Client: The target is a bacterial cysteine-rich CPCC domain-containing protein: MADPDWYSPADARPRLQCPCCDYVTLPERGRYLICPVCFWEDEGLDLDTPDEVSTANHCLTLRQARYNFQLFGACETDMMVHVLPVDEREQFRCRPRRLPKRQD

The starting nanobody is: EVQLVESGGGVVQPGGSLRLSCAASGFTFSILYMYWYRQAAGIERELIASISYGGNTEYVDSVKGRFTISRDNSENTMYLQMNSLRAEDTGLYYCAAVVQDELGDLRKYWGQGTLVTVSS

Modelled complex:
């Protein structure tokens, strides 16, 4: 097993859905744990406040980070090299959700 | 418990060199990623270099060719060799680390920063 640069979960604890990528990755919400799929640091924001600024994530909002994940596979560009490869995401379920459409 | 301590900052002339160190302690698992960030006065903290446990490195364009990140996994220490220093490199330099604990939780830890001043 020569896979030293990627996250490898140590147990099979029940997991909760990441608000950025919708993958079921987080063992606990609101504890600043990092989602290995998108590298979002989870301070507890969720889809009910999609435009609230996240200081833990360089002042991104969930709306921005969710768009970033769909576009290039990470919550922000600086984290693209740290996220799980696409084929390794299969160890987690994804349950897609939609944000309300923004009024522009 | 978990601590990151930077050292090696100081005052240096333009064109000079400094070597920063970041010593990590209190970890029970391998540190997956280590980072250098810098913060100039009045500017948000910016990522400048990263290194994985296996030694894969990334740099922002403004420091490529001048700065080298390295790590010694046996000592849990990361280094930043800074050459050809410029006035715009002045700022607080922070290390950060992403650690996977025994339960598989990923967390990010920050150091307190070390000041680098490049002045004539």
């Amino acid at each position: 097993m020569a896979d030293p640069d990627w996250y490898s979960p140590a147990d099979a604890r029940p997991r909760l859905q990441c608000p950025c990528c919708d993958y079921v990755t987080l063992p606990e919400r609101g504890r600043y744990l990092i989602c290995p799929v998108c590298f979002w640091e989870d301070e507890g924001l969720d889809l009910d406040t999609p435009d609230e600024v996240s200081t833990a994530n360089h002042c991104l909002t969930l709306r921005q980070a969710r768009y970033n994940f769909q576009l290039f596979g990470a919550c922000e560009t600086d984290m693209m090299v740290h996220v799980l490869p696409v084929d390794e995401r299969e160890q987690f379920r994804c349950r897609p959700r939609r944000l309300p459409k923004r009024q522009d | 418990e978990v601590q990151l301590v930077e050292s090696g900052g100081g005052v240096v002339q333009p064109g000079g060199s400094l070597r920063l160190s970041c010593a990590a302690s209190g970890f029970t698992f391998s540190i997956l990623y280590m980072y250098w960030y810098r913060q100039a006065a009045g500017i948000e903290r910016e990522l400048i270099a990263s290194i994985s446990y296996g030694g894969n490195t990334e740099y922002v364009d403004s420091v490529k060719g001048r700065f080298t990140i390295s790590r010694d996994n046996s000592e849990n220490t990361m280094y930043l060799q800074m050459n050809s220093l410029r006035a715009e490199d002045t700022g607080l330099y922070y290390c950060a680390a992403v650690v996977q604990d025994e339960l598989g939780d990923l967390r990010k830890y920050w150091g307190q920063g070390t000041l680098v001043t490049v002045s004539s």

Numbering sequentially along each chain, what is the site?

Consultant: The structures and outcomes here are all computed, not measured. The nanobody's CDR3 lies along target L33, I34 and P36 and reaches R13. CDR1 meets target F39 and H82, while binder L47 and E58 rest against target D78 and V81.

Client: Where does the first step, Q100Y/G104W/L106Y/R107I, stand relative to the start?

Consultant: Far behind, in the prediction. Binder L106 and R107 originally hydrogen-bond to the backbone of target I34 and R31. With three new aromatics in CDR3, the variant has no reliable placement. Crowding is plausible, but no single mutation can be blamed.

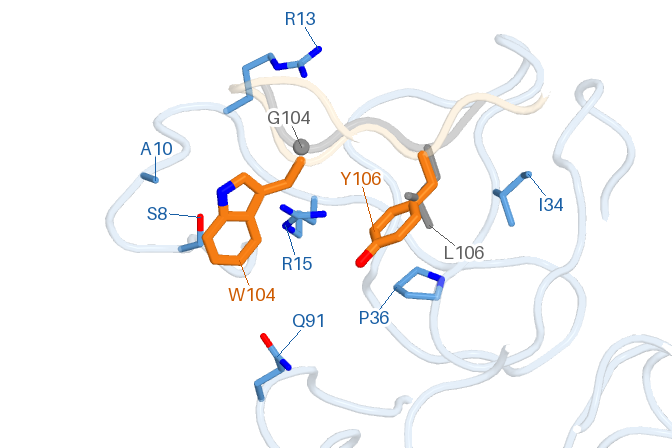
L106Y and G104W near target R13, I34 and P36, with old side chains gray, new ones orange and target residues blue. Dashes in these pictures mark polar contacts in a single prediction; a bond that most other predictions lack is treated as absent in the text.

Client: How would D105E change the interaction?

Consultant: It would be expected to weaken it. Binder D105 forms a salt bridge with target R13 and leans on L33. The longer glutamate keeps that bridge and reaches target Y7, R15 and P27, but leaves L33. The original fit may matter more than extra partners.

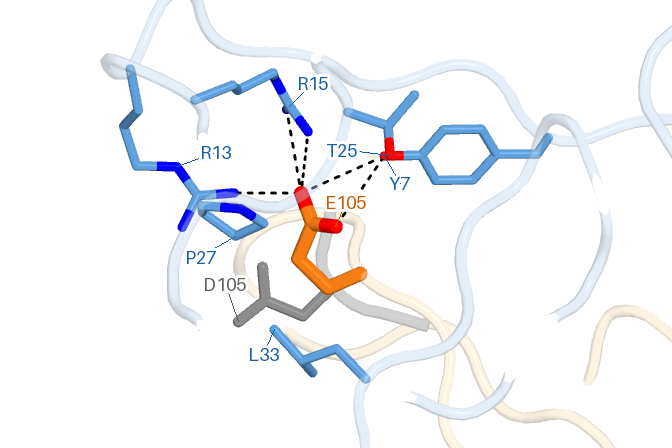
D105E with target Y7, R13, R15 and L33.

Client: Might Y35L bind more poorly?

Consultant: Yes, poorer binding is expected. In CDR1, Y35 hydrogen-bonds to target H82 and packs against it. Leucine is shorter and has no hydroxyl, and it only grazes the histidine, which probably explains the loss.

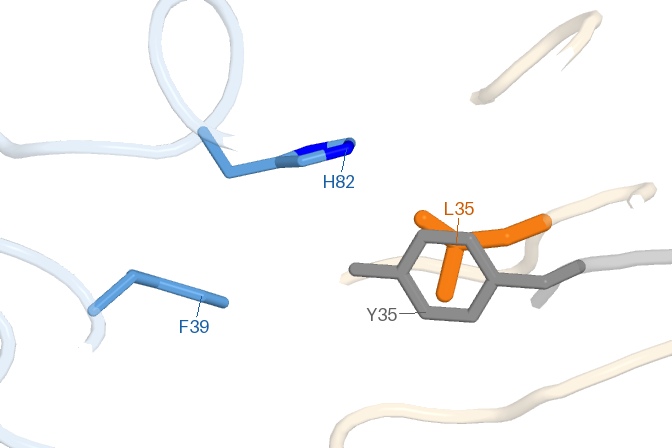
Y35L with target F39 and H82.

Client: Suppose I claim E102R/L103Y is a better binder. Do you agree?

Consultant: I disagree; it is predicted to bind worse. In CDR3, E102 has no lasting contact, and arginine merely brushes target A10. The backbone bond at binder 103 moves from target R13 to A10, with the tyrosine against D11 and R13. Binder D105 also gains a salt bridge to target R15, so the contacts offer no clear explanation.

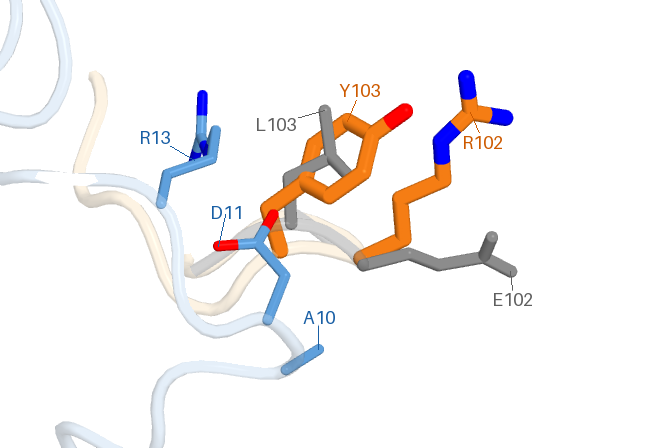
E102R and L103Y with target A10, D11 and R13.

Client: Where does Y33L stand?

Consultant: Behind the start, as modelled. Leucine in this CDR1 position still touches target F39 and H82, but loses the tyrosine's hydrogen bond to the H82 backbone. Binder V98 also loses target F39, suggesting the tyrosine supports nearby packing too.

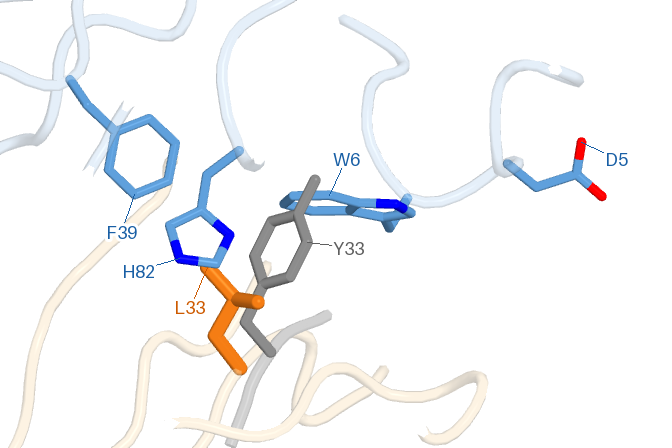
Y33L with target F39 and H82.

Client: What would L103Y do alone?

Consultant: It would weaken predicted binding. The backbone bond to target R13 survives, the ring adds packing there, and binder L106 picks up target F39. These contacts don't account for the decline, though both variants with this tyrosine fall behind.

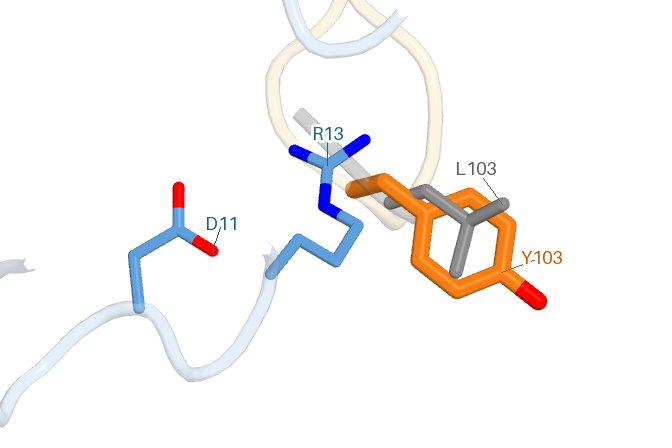
L103Y with target D11 and R13.

Client: Should I expect poorer binding from Q100H?

Consultant: Yes, that is the prediction. In CDR3, Q100 only skims target Y7, whereas histidine settles against it, and binder Y53 gains target P4. Added contact evidently need not help, and the cause of the loss is unclear.

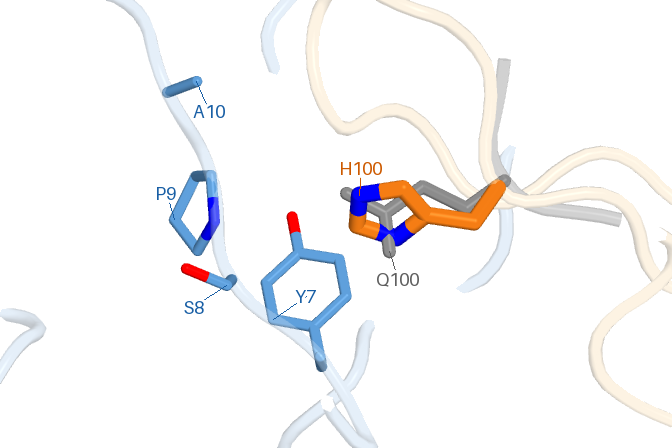
Q100H with target Y7, S8 and P9.

Client: L106F makes a better binder: agree or disagree?

Consultant: Disagree; computed binding is far worse. Binder L106 pairs backbone to backbone with target I34 and nestles against I34 and P36. Phenylalanine leaves no trustworthy binding arrangement, perhaps because its ring cannot fit without disturbing that pairing.

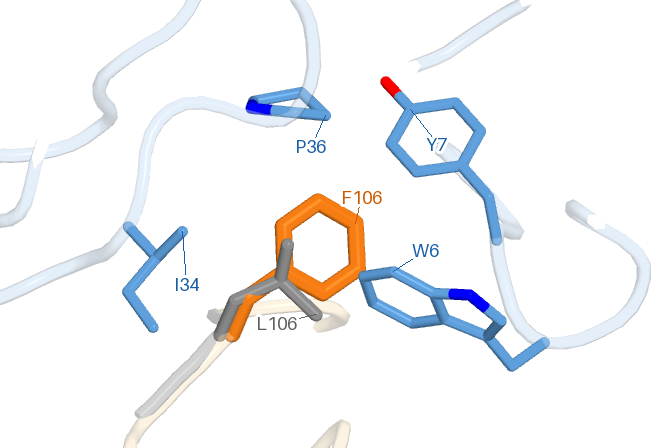
L106F with target Y7, I34 and P36.

Client: How does K108R compare with the start?

Consultant: It comes out ahead in the prediction and becomes the best design so far. In CDR3, K108 hardly reaches target I34 and E41. Arginine lies against I34 and forms a salt bridge with E41, probably helped by its longer reach and broad charged tip. Binder L103 loses its backbone bond to target R13, apparently an affordable cost.

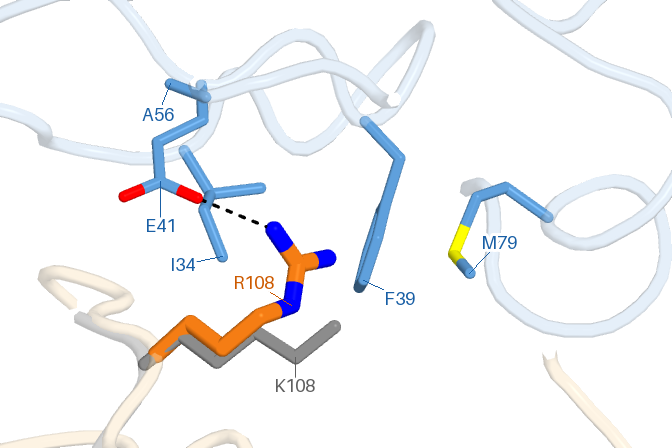
K108R with target I34 and E41.

Client: With R108 carried forward, how would G104D affect binding?

Consultant: Predicted binding stays about the same, so it isn't kept. Binder G104 has no stable contact. Aspartate hydrogen-bonds with target Y7, A10 and D11 and pairs with R15. Repulsion from target D11, and binder L103 losing its packing against target R13, may offset those gains.

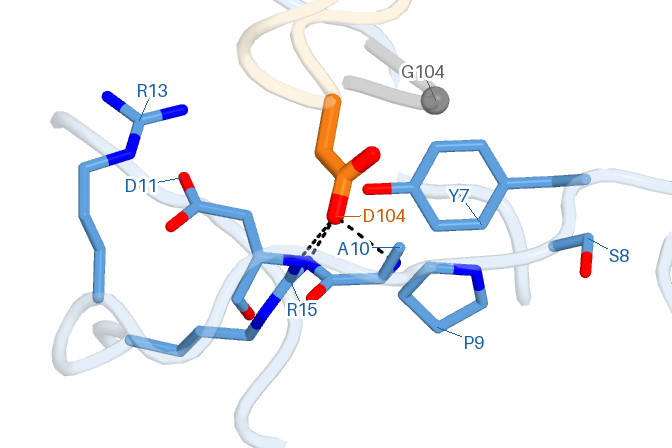
G104D with target Y7, A10, D11 and R15.

Client: Might L103R/G104D bind more poorly?

Consultant: No, it is expected to bind better, and both mutations are kept. Binder D104 makes much the same contacts as in the previous step. R103 lies against target R13, as leucine does, and restores the backbone bond despite their like charges. Binder Y33 and S52 gain hydrogen bonds to target D5. Since G104D alone is level, L103R appears to tip the balance, at least alongside that aspartate.

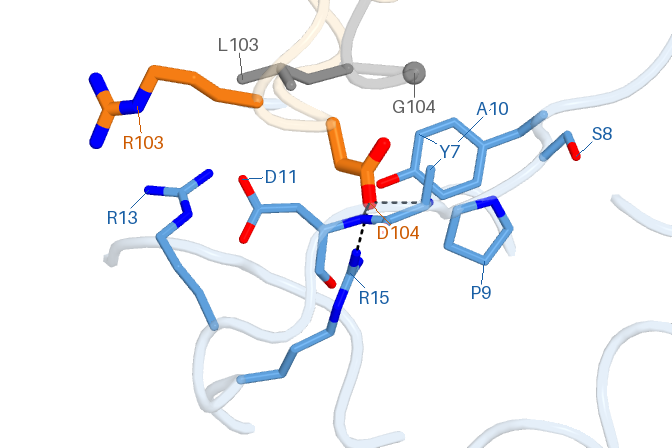
L103R and G104D with target Y7, D11, R13 and R15.

Client: Would you agree that S30I/Y53R/G54E/E102R beats the best design so far?

Consultant: I agree; it is predicted to bind better, and all four carry forward. In CDR2, E54 keeps glycine's backbone bond to target D5 and adds packing, although both are acidic. R53 trades tyrosine's contact with target P4 for a glancing approach to D3 and D5, where positive charge may suit. Binder positions 30 and 102 end up with no persistent contact. The credit can't be assigned to one mutation.

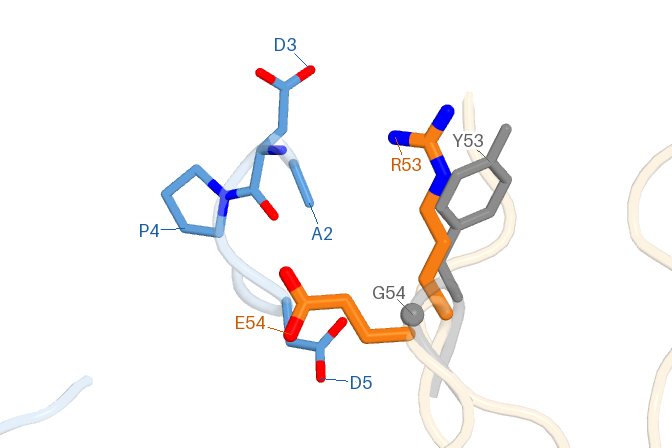
Y53R and G54E with target D3, P4 and D5.

Client: Where does E54D stand against that design?

Consultant: Level in predicted binding, so E54 stays. The shorter acid still sits against target D5, with the same charge mismatch, but loses the backbone hydrogen bond. That bond may contribute little.

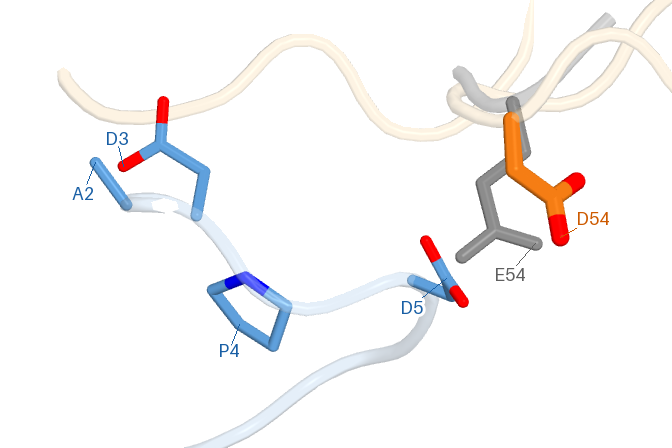
E54D with target D3, P4 and D5.

Client: How would L32I/Y33R/V98E/Q100G change the interaction?

Consultant: It would be expected to weaken it severely. Beforehand, binder L32 and Q100 contact target Y7, Y33 spans target D5, F39 and H82, and V98 covers target I34 and F39. Afterwards, no dependable complex emerges. Putting charges against those hydrophobic residues is a possible cause, though the four effects can't be separated.

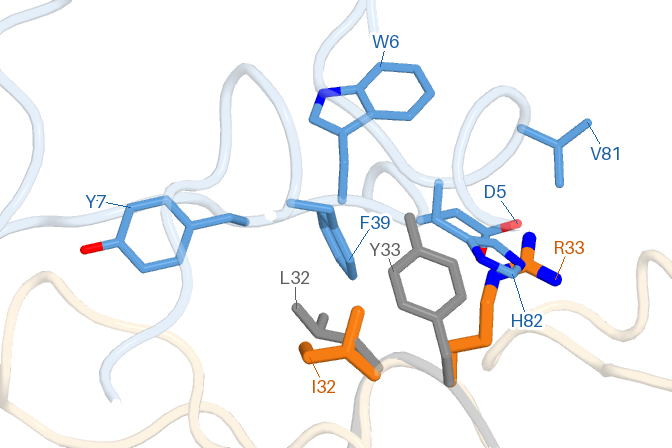
L32I and Y33R overlaid on the earlier design's pose, with target W6, Y7, F39 and H82.

Client: Might L106V bind less well?

Consultant: Yes, far poorer binding is expected. Valine keeps the backbone pairing and packing with target I34, but exchanges leucine's contacts with Y7 and P36 for W6. With phenylalanine also faring badly, this spot seems to need leucine's particular size and shape.

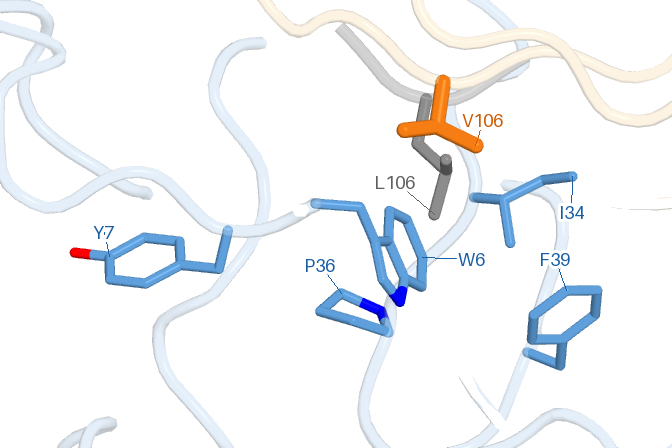
L106V with target W6, Y7, I34 and P36.

Client: Say I claim Y33M/Y35L/D105V/L106V binds better. Agree?

Consultant: I disagree; modelled binding is far worse, and the variant can't be placed with confidence. It removes both tyrosines that bond to target H82, the acid paired with target R13, and the leucine against target P36. L106V is very damaging alone, so the others' share is uncertain.

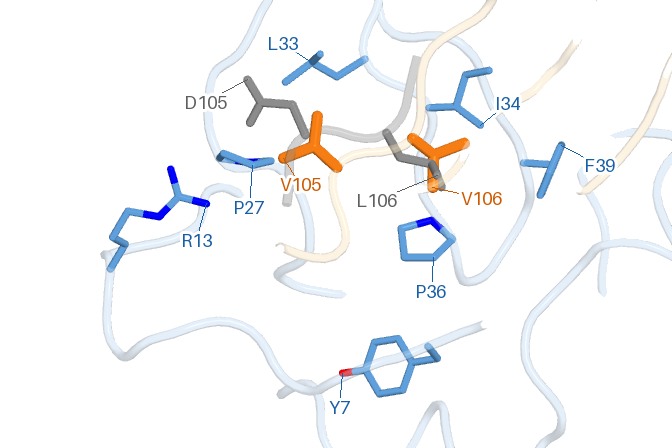
D105V and L106V with target R13, L33, I34 and P36.

Client: Where does S50N stand relative to the best design so far?

Consultant: Behind it, by prediction. In CDR2, S50 hydrogen-bonds to target H82. Asparagine loses that bond and only brushes target V81 and H82, suggesting the small hydroxyl has the more suitable geometry.

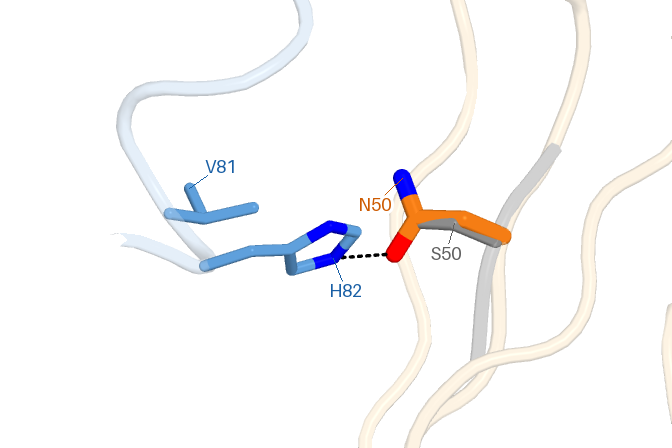
S50N with target V81 and H82.

Client: Which design is best overall?

Consultant: The one carrying S30I/Y53R/G54E/E102R/L103R/G104D/K108R. It is predicted to bind far better than the start, with a confidently modelled interface. Its sequence is: EVQLVESGGGVVQPGGSLRLSCAASGFTFIILYMYWYRQAAGIERELIASISREGNTEYVDSVKGRFTISRDNSENTMYLQMNSLRAEDTGLYYCAAVVQDRRDDLRRYWGQGTLVTVSS

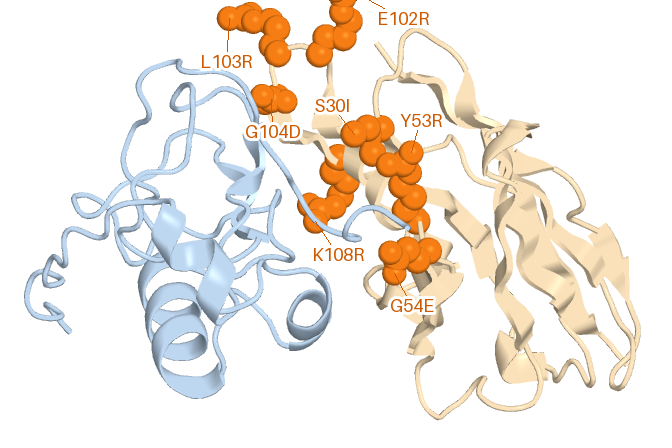
The whole final complex, with the target pale blue, the binder pale orange and side chains that differ from the start as orange spheres.

Client: So what does this target want from a binder?

Consultant: The predictions favor a closely fitted CDR3: leucine at 106 against target Y7, I34 and P36, a short acid at 105 for target R13, and arginine at 108 for target I34 and E41. They also favor hydroxyls around target H82, supplied by binder Y33, Y35 and S50. Binder R103 and D104 help as a pair, and R53 and E54 belong to a favorable set of four mutations, with either acid acceptable at 54.

They argue against resizing binder L106, lengthening D105, replacing those hydroxyl-bearing residues, or putting tyrosine at 103 or histidine at 100, even where a mutation adds contacts.